ATP-binding protein from Chryseobacterium poses a two-part chemical problem. An exposed strand edge offers backbone hydrogen bonds, while the helix beside it mixes greasy side chains with charged ones. A minibinder has to satisfy the polar groups and cover the greasy ones in a single pose.

Target: MIAETTITTEQRRNLFLCLKEALNNAYKHSRSDRLTLSFIQQEKEFMMKISDNGIGIDPGKPEGNGLRNMKRRMQEQNGHCEVTTEDGTHLFFRIEL

Starting binder: QKEPEEIIYNYENISLTRFKDGSFEIEINLKLDREMKRALKKAIKKKKTDEIVILILKKVLGLN

Structure prediction before any mutation:
Amino acid sequence: MIAETTITTEQRRNLFLCLKEALNNAYKHSRSDRLTLSFIQQEKEFMMKISDNGIGIDPGKPEGNGLRNMKRRMQEQNGHCEVTTEDGTHLFFRIEL
Amino acid sequence: QKEPEEIIYNYENISLTRFKDGSFEIEINLKLDREMKRALKKAIKKKKTDEIVILILKKVLGLN
Repeated sequence: MIAETTITTEQRRNLFLCLKEALNNAYKHSRSDRLTLSFIQQEKEFMMKISDNGIGIDPGKPEGNGLRNMKRRMQEQNGHCEVTTEDGTHLFFRIEL
Repeated sequence: QKEPEEIIYNYENISLTRFKDGSFEIEINLKLDREMKRALKKAIKKKKTDEIVILILKKVLGLN
């Protein structure tokens, strides 16, 4: 049993759209050769982490539309999107159930 | 920190773990060689390329 949740239809759709965007970034821009997906169900939270071992976000470029959209989608669902770029790109998504 | 209680499934690139606090984690590890990158591109756009991965994602996210 992976997720028996009160995740709303809108939350699920936005999580899926964020997952697709994160996967799109990983194969197109990270220059990585490994990708890790983690889905974690806790009592009052659902978390999703997408990690690659590429070069991360280009420090010489501004935040792209993809990351901005993912942050907006999570905020609209009372969740959070965080990114770290040490040793690859690590996207962390969290929503409250 | 969470402590694992039971490893429910661990085969090749997929693991499912139950933790002592009652939470669950699915971890999927993918090697992004040229063939996998092409498969992900197809799966993301319109075509089903790996039903097992997509099915797991749908179950986790509650999609049909």

All structures and outcomes here are a model's predictions, plausible but untested by experiment. Every replacement is in the binder, and each mutant is built on, and compared with, the best design so far.

## Mutant 1: positions 37 and 61

Problem: What do K37→E and L61→A do?

Solution: They are expected to hurt. Binder K37 lay against target Y27, and binder L61 against target L15, F16 and F46. The mutant has no reliable pose, so charge reversal, lost bulk or both could be responsible.

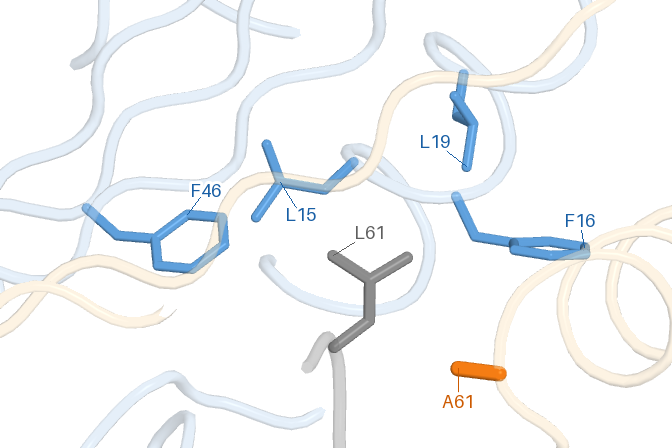
L61→A near target L15, F16 and F46, with the old side chain gray, the new one orange and target residues blue. Each close-up shows one of several predicted models, with close polar atoms joined by dashes; only those that persist from model to model count as bonds in the text.

## Mutant 2: positions 24 and 25

Problem: How does the binder's pairing strand take F24→Y and E25→F?

Solution: The modelled interaction hardly changes. Y24 keeps the backbone hydrogen bond to target Q41 and reaches target I2, while F25 touches target S38 as well as I40. Binder V60, however, loses target F46. Neither replacement is kept.

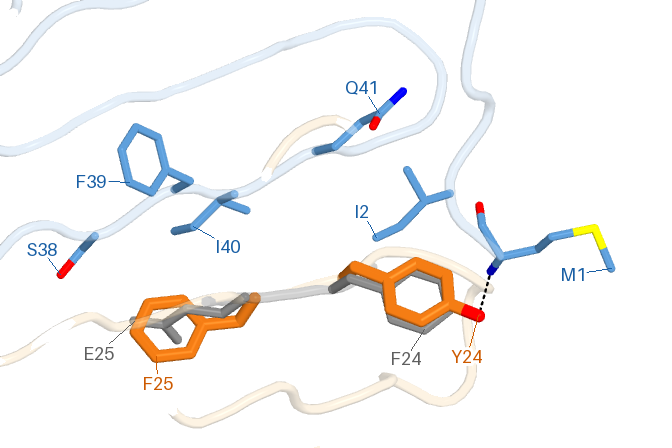
F24→Y and E25→F beside target I2, S38, I40 and Q41.

## Mutant 3: positions 61 and 62

Problem: What follows from L61→W with G62→E?

Solution: The pair is predicted to be harmless, but no improvement. Position 61 gives up its hydrophobic contacts, and position 62 its backbone hydrogen bond to target R12. Binder V53 now meets target F16, which may compensate.

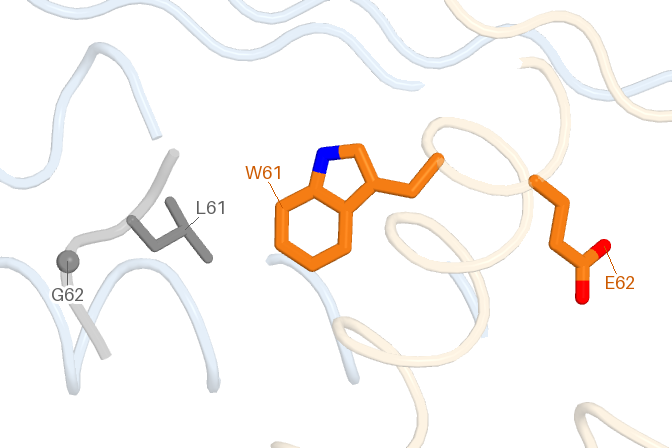
L61→W and G62→E, with no target residue near enough to draw.

## Mutant 4: positions 37 and 57

Problem: How do K37→A and L57→F fare?

Solution: Affinity is expected to fall. Alanine is probably too short for lysine's contact with target Y27, and phenylalanine may crowd the place where leucine met target L19 and F39. With no dependable pose, both remain guesses.

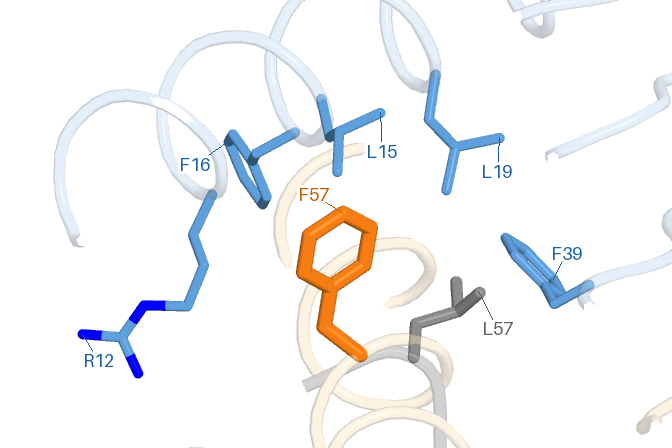
L57→F among target L15, F16, L19 and F39.

## Mutant 5: positions 26 and 61

Problem: What about I26→S with L61→I?

Solution: Predicted affinity stays level, and neither is kept. S26 retains the backbone bond to target F39 but loses target I2, which binder I61 now touches along with F46. Binder D50 gains a salt bridge to target K20, while binder I44 and V60 lose some packing.

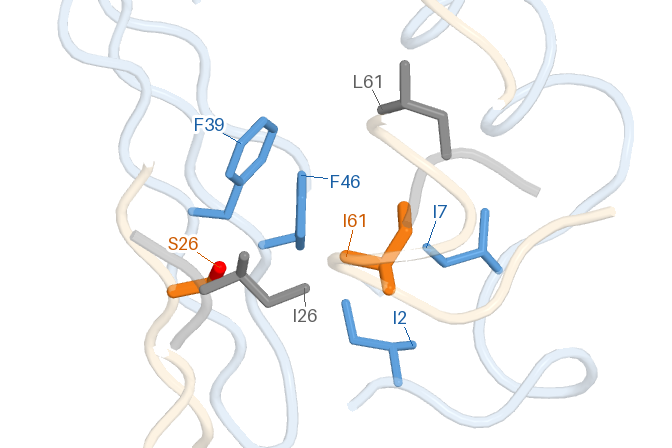
L61→I and I26→S near target I2, I7, F39 and F46.

## Mutant 6: positions 26 and 31

Problem: And if I26→S comes with K31→E?

Solution: The modelled interaction gets weaker, and the pose is uncertain. Binder K31 grazed target D33, so glutamate might repel that acid. Serine was tolerated in mutant 5, but its partner there may have covered for the lost contact with target I2.

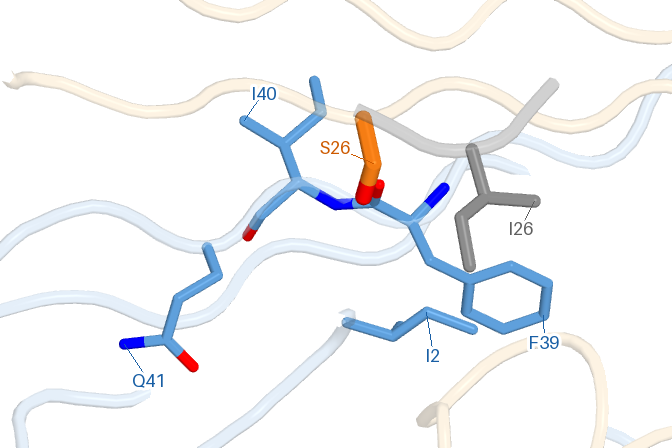
I26→S beside target I2, F39, I40 and Q41.

## Mutant 7: positions 61 and 63

Problem: What happens with the polar replacements L61→H and L63→D?

Solution: They are predicted to be harmless, without earning a place. Neither holds its leucine's contacts, which included target F16 for both, and binder L57 and V60 lose packing too. These losses do not explain the level result.

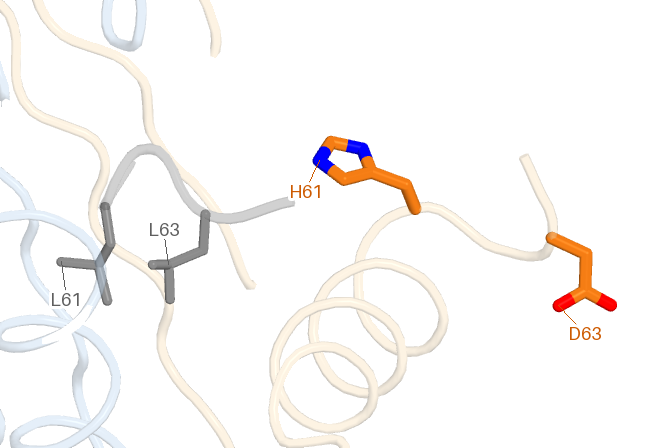
L61→H and L63→D, with no target residue within drawing range.

## Mutant 8: positions 37 and 53

Problem: What is the effect of K37→R and V53→F?

Solution: They are expected to enhance affinity, and both are carried forward. Where lysine only rested on target Y27, arginine hydrogen-bonds to the backbone of target Y27 and S32, a job suited to its several donors. F53 reaches target L23, where valine had no lasting contact. Binder L40 gains target Y27, though binder L57 loses target L19. Either replacement could supply the benefit.

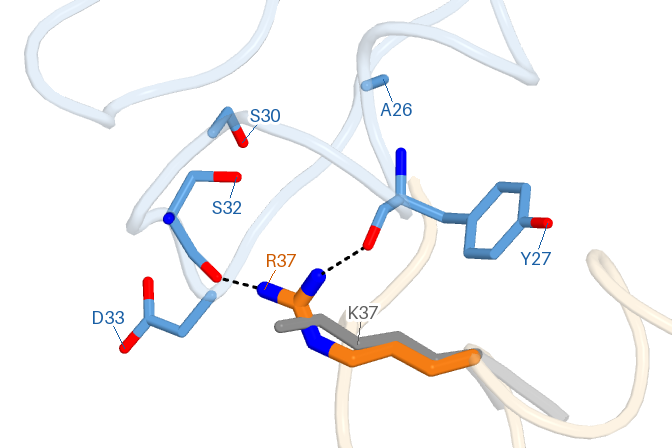
K37→R near target A26, Y27, S30 and S32.

## Mutant 9: positions 26 and 60

Problem: What do two tyrosines, I26→Y and V60→Y, bring?

Solution: Little change in affinity is predicted, so neither stays. Y26 adds side-chain contact to its backbone bond with target F39. Position 60 makes no consistent target contact in this design, as valine or tyrosine.

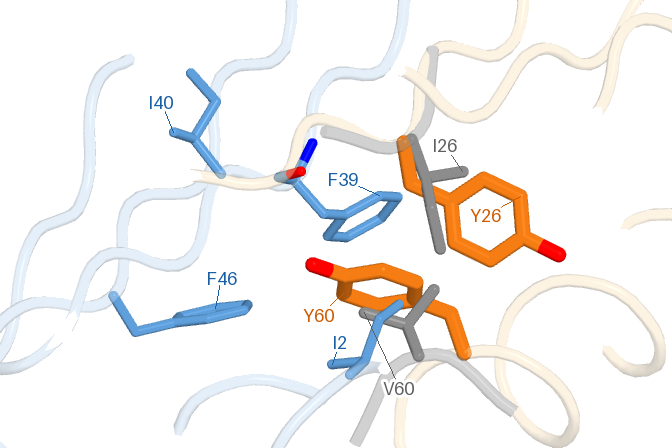
I26→Y and V60→Y near target I2, F39, I40 and F46.

## Mutant 10: positions 37 and 57

Problem: How does the binder respond to R37→H and L57→Y?

Solution: This pair is predicted to be harmful, leaving no trustworthy pose. Histidine probably cannot reach the target backbone as arginine does, and tyrosine may fit poorly where leucine met target F16. As in mutant 4, the two effects cannot be separated.

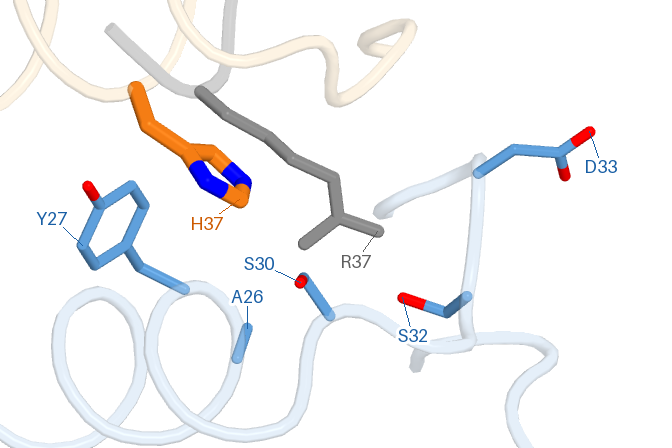
R37→H near target A26, Y27, S30 and S32.

## Mutant 11: positions 44 and 49

Problem: What comes of I44→L and T49→L?

Solution: The modelled interaction gets much stronger, and this becomes the best design so far. L44 touches the same target residues as isoleucine: K20, L23, N24 and Y27. L49 covers target F16 and L23, where threonine had no steady partner. That added hydrophobic burial is a likely cause, though untested alone. Binder F53 also gains target L15, and binder D21 and R37 add hydrogen bonds to target Q42 and the H29 backbone, respectively.

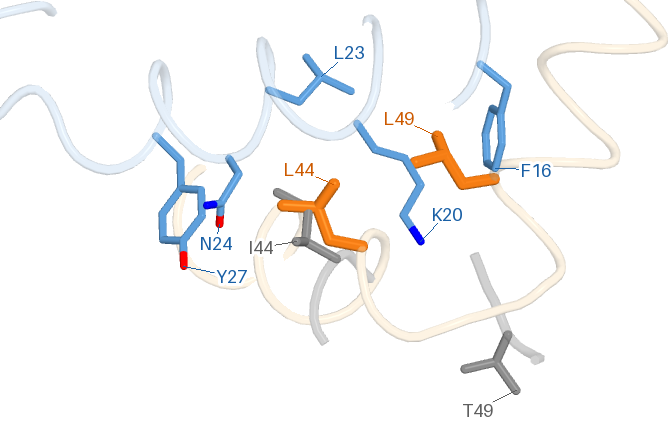
I44→L and T49→L against target F16, K20, L23, N24 and Y27.

## Mutant 12: positions 30 and 56

Problem: What results from L30→Y and I56→Y?

Solution: Affinity is expected to drop sharply, and no convincing pose emerges. Binder L30 both hydrogen-bonded to and nestled against target L35, while binder I56 sat on target F39. One or both spaces may be too tight for tyrosine.

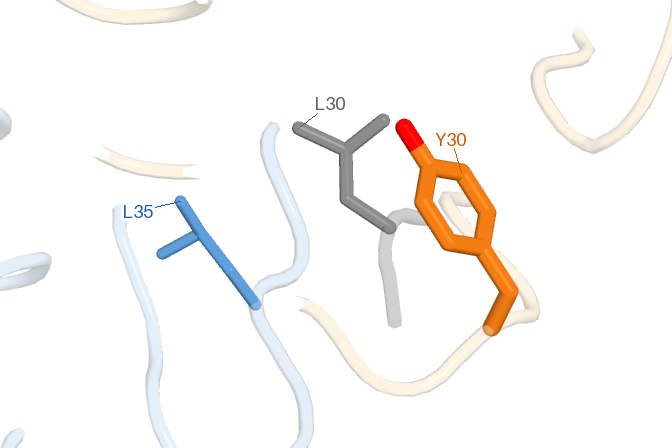
L30→Y beside target L35.

## Mutant 13: positions 30 and 60

Problem: What about smaller side chains, L30→V and V60→A?

Solution: They are expected to hurt. V30 keeps the backbone bond to target L35 but loses the side-chain contact. Binder V60 has by now settled against target F39, I40, Q41 and F46, and alanine holds none of them. Binder I28, L49 and D50 also shed contacts, suggesting a looser interface.

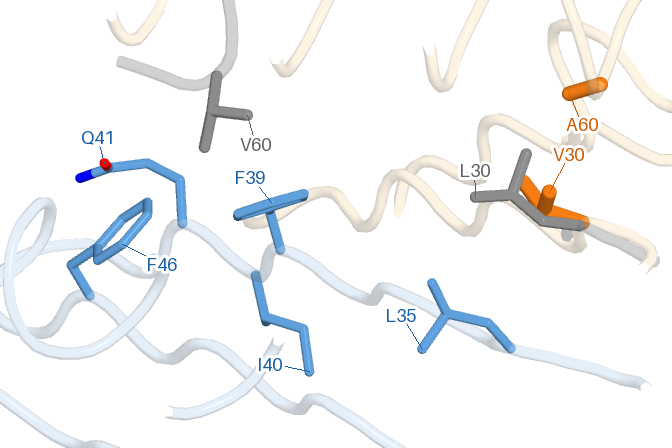
L30→V and V60→A near target L35, F39, I40, Q41 and F46.

## Mutant 14: positions 2 and 27

Problem: How do the hydrophobic replacements K2→L and E27→V fare?

Solution: The prediction is essentially unchanged, and both are dropped. L2 rests on target Q42, which lysine only brushed, while V27 merely skims target T36, where glutamate had packed. Hydrogen bonds to target Q41 and Q42 disappear, perhaps cancelling any gain.

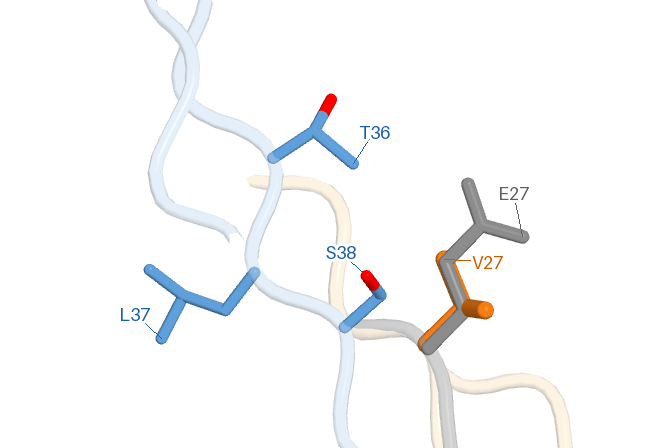
E27→V opposite target T36, L37 and S38.

## Mutant 15: position 24

Problem: What does F24→V do alone?

Solution: It is predicted to be helpful and is carried forward. The backbone bond to target Q41 persists, and the only new contact is between binder K58 and target M1. The contacts explain little; valine's preference for strands may contribute.

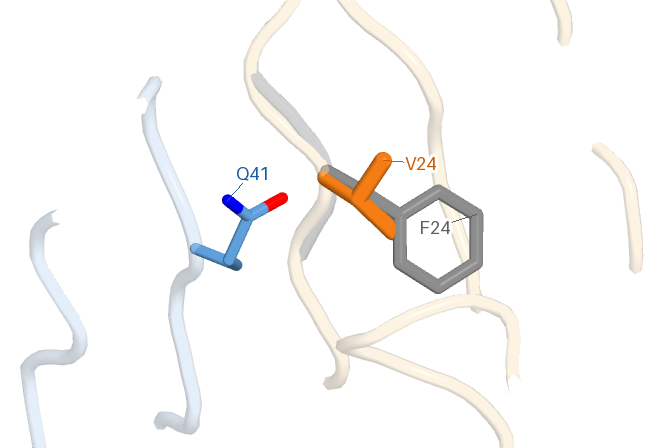
F24→V opposite target Q41.

## Mutant 16: positions 41 and 50

Problem: What is the outcome of K41→R and D50→Q?

Solution: They are predicted to be harmless but bring no gain, so neither is adopted. R41 lies on target Y27 as lysine did. Q50 still touches target F16 but gives up the salt bridge to target R12, which therefore seems dispensable.

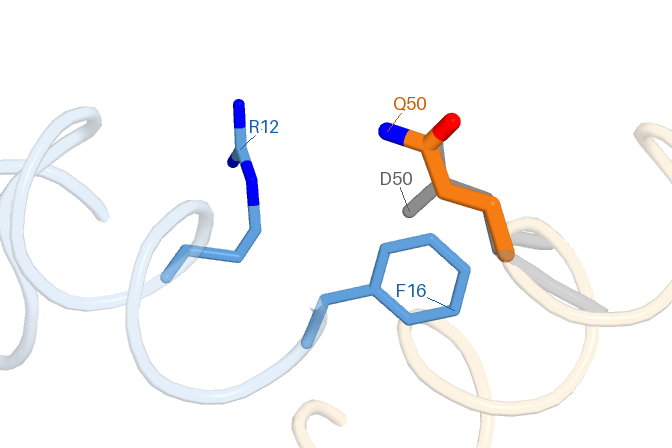
D50→Q near target R12 and F16.

## What this target wants

The best design is mutant 15, carrying F24→V, K37→R, I44→L, T49→L and V53→F. Its modelled interaction is much stronger than the starting binder's, and its pose is predicted with confidence.

Final binder: QKEPEEIIYNYENISLTRFKDGSVEIEINLKLDREMRRALKKALKKKKLDEIFILILKKVLGLN

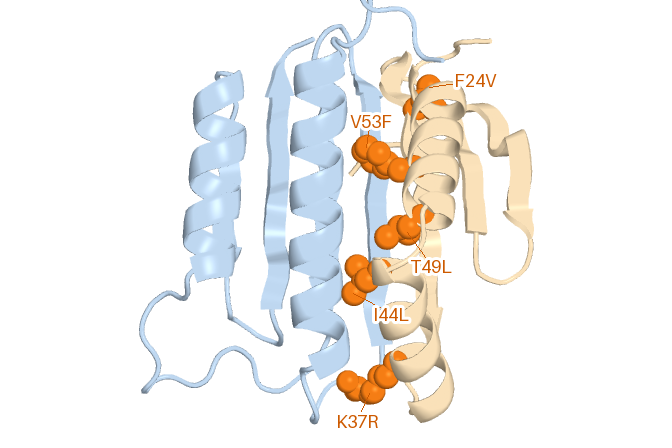
The final complex, with the target pale blue, the binder pale orange and the changed side chains as orange spheres.

The predictions favor a binder strand whose positions 24, 26, 28, 30 and 32 pair with the target backbone from Q41 to D33, with valine at 24 and leucine at 30. They favor hydrophobic cover for the target's helix, from binder L44, L49 and F53, and for target F39, from binder I56 and V60. At binder position 37 they prefer arginine, which reaches the backbone of target Y27, H29 and S32.

The things to avoid all come from paired replacements, so each is tentative: shorter or acidic residues at binder 37, aromatic rings at 30, 56 or 57, an acid at 31, and trimming 30 and 60 together.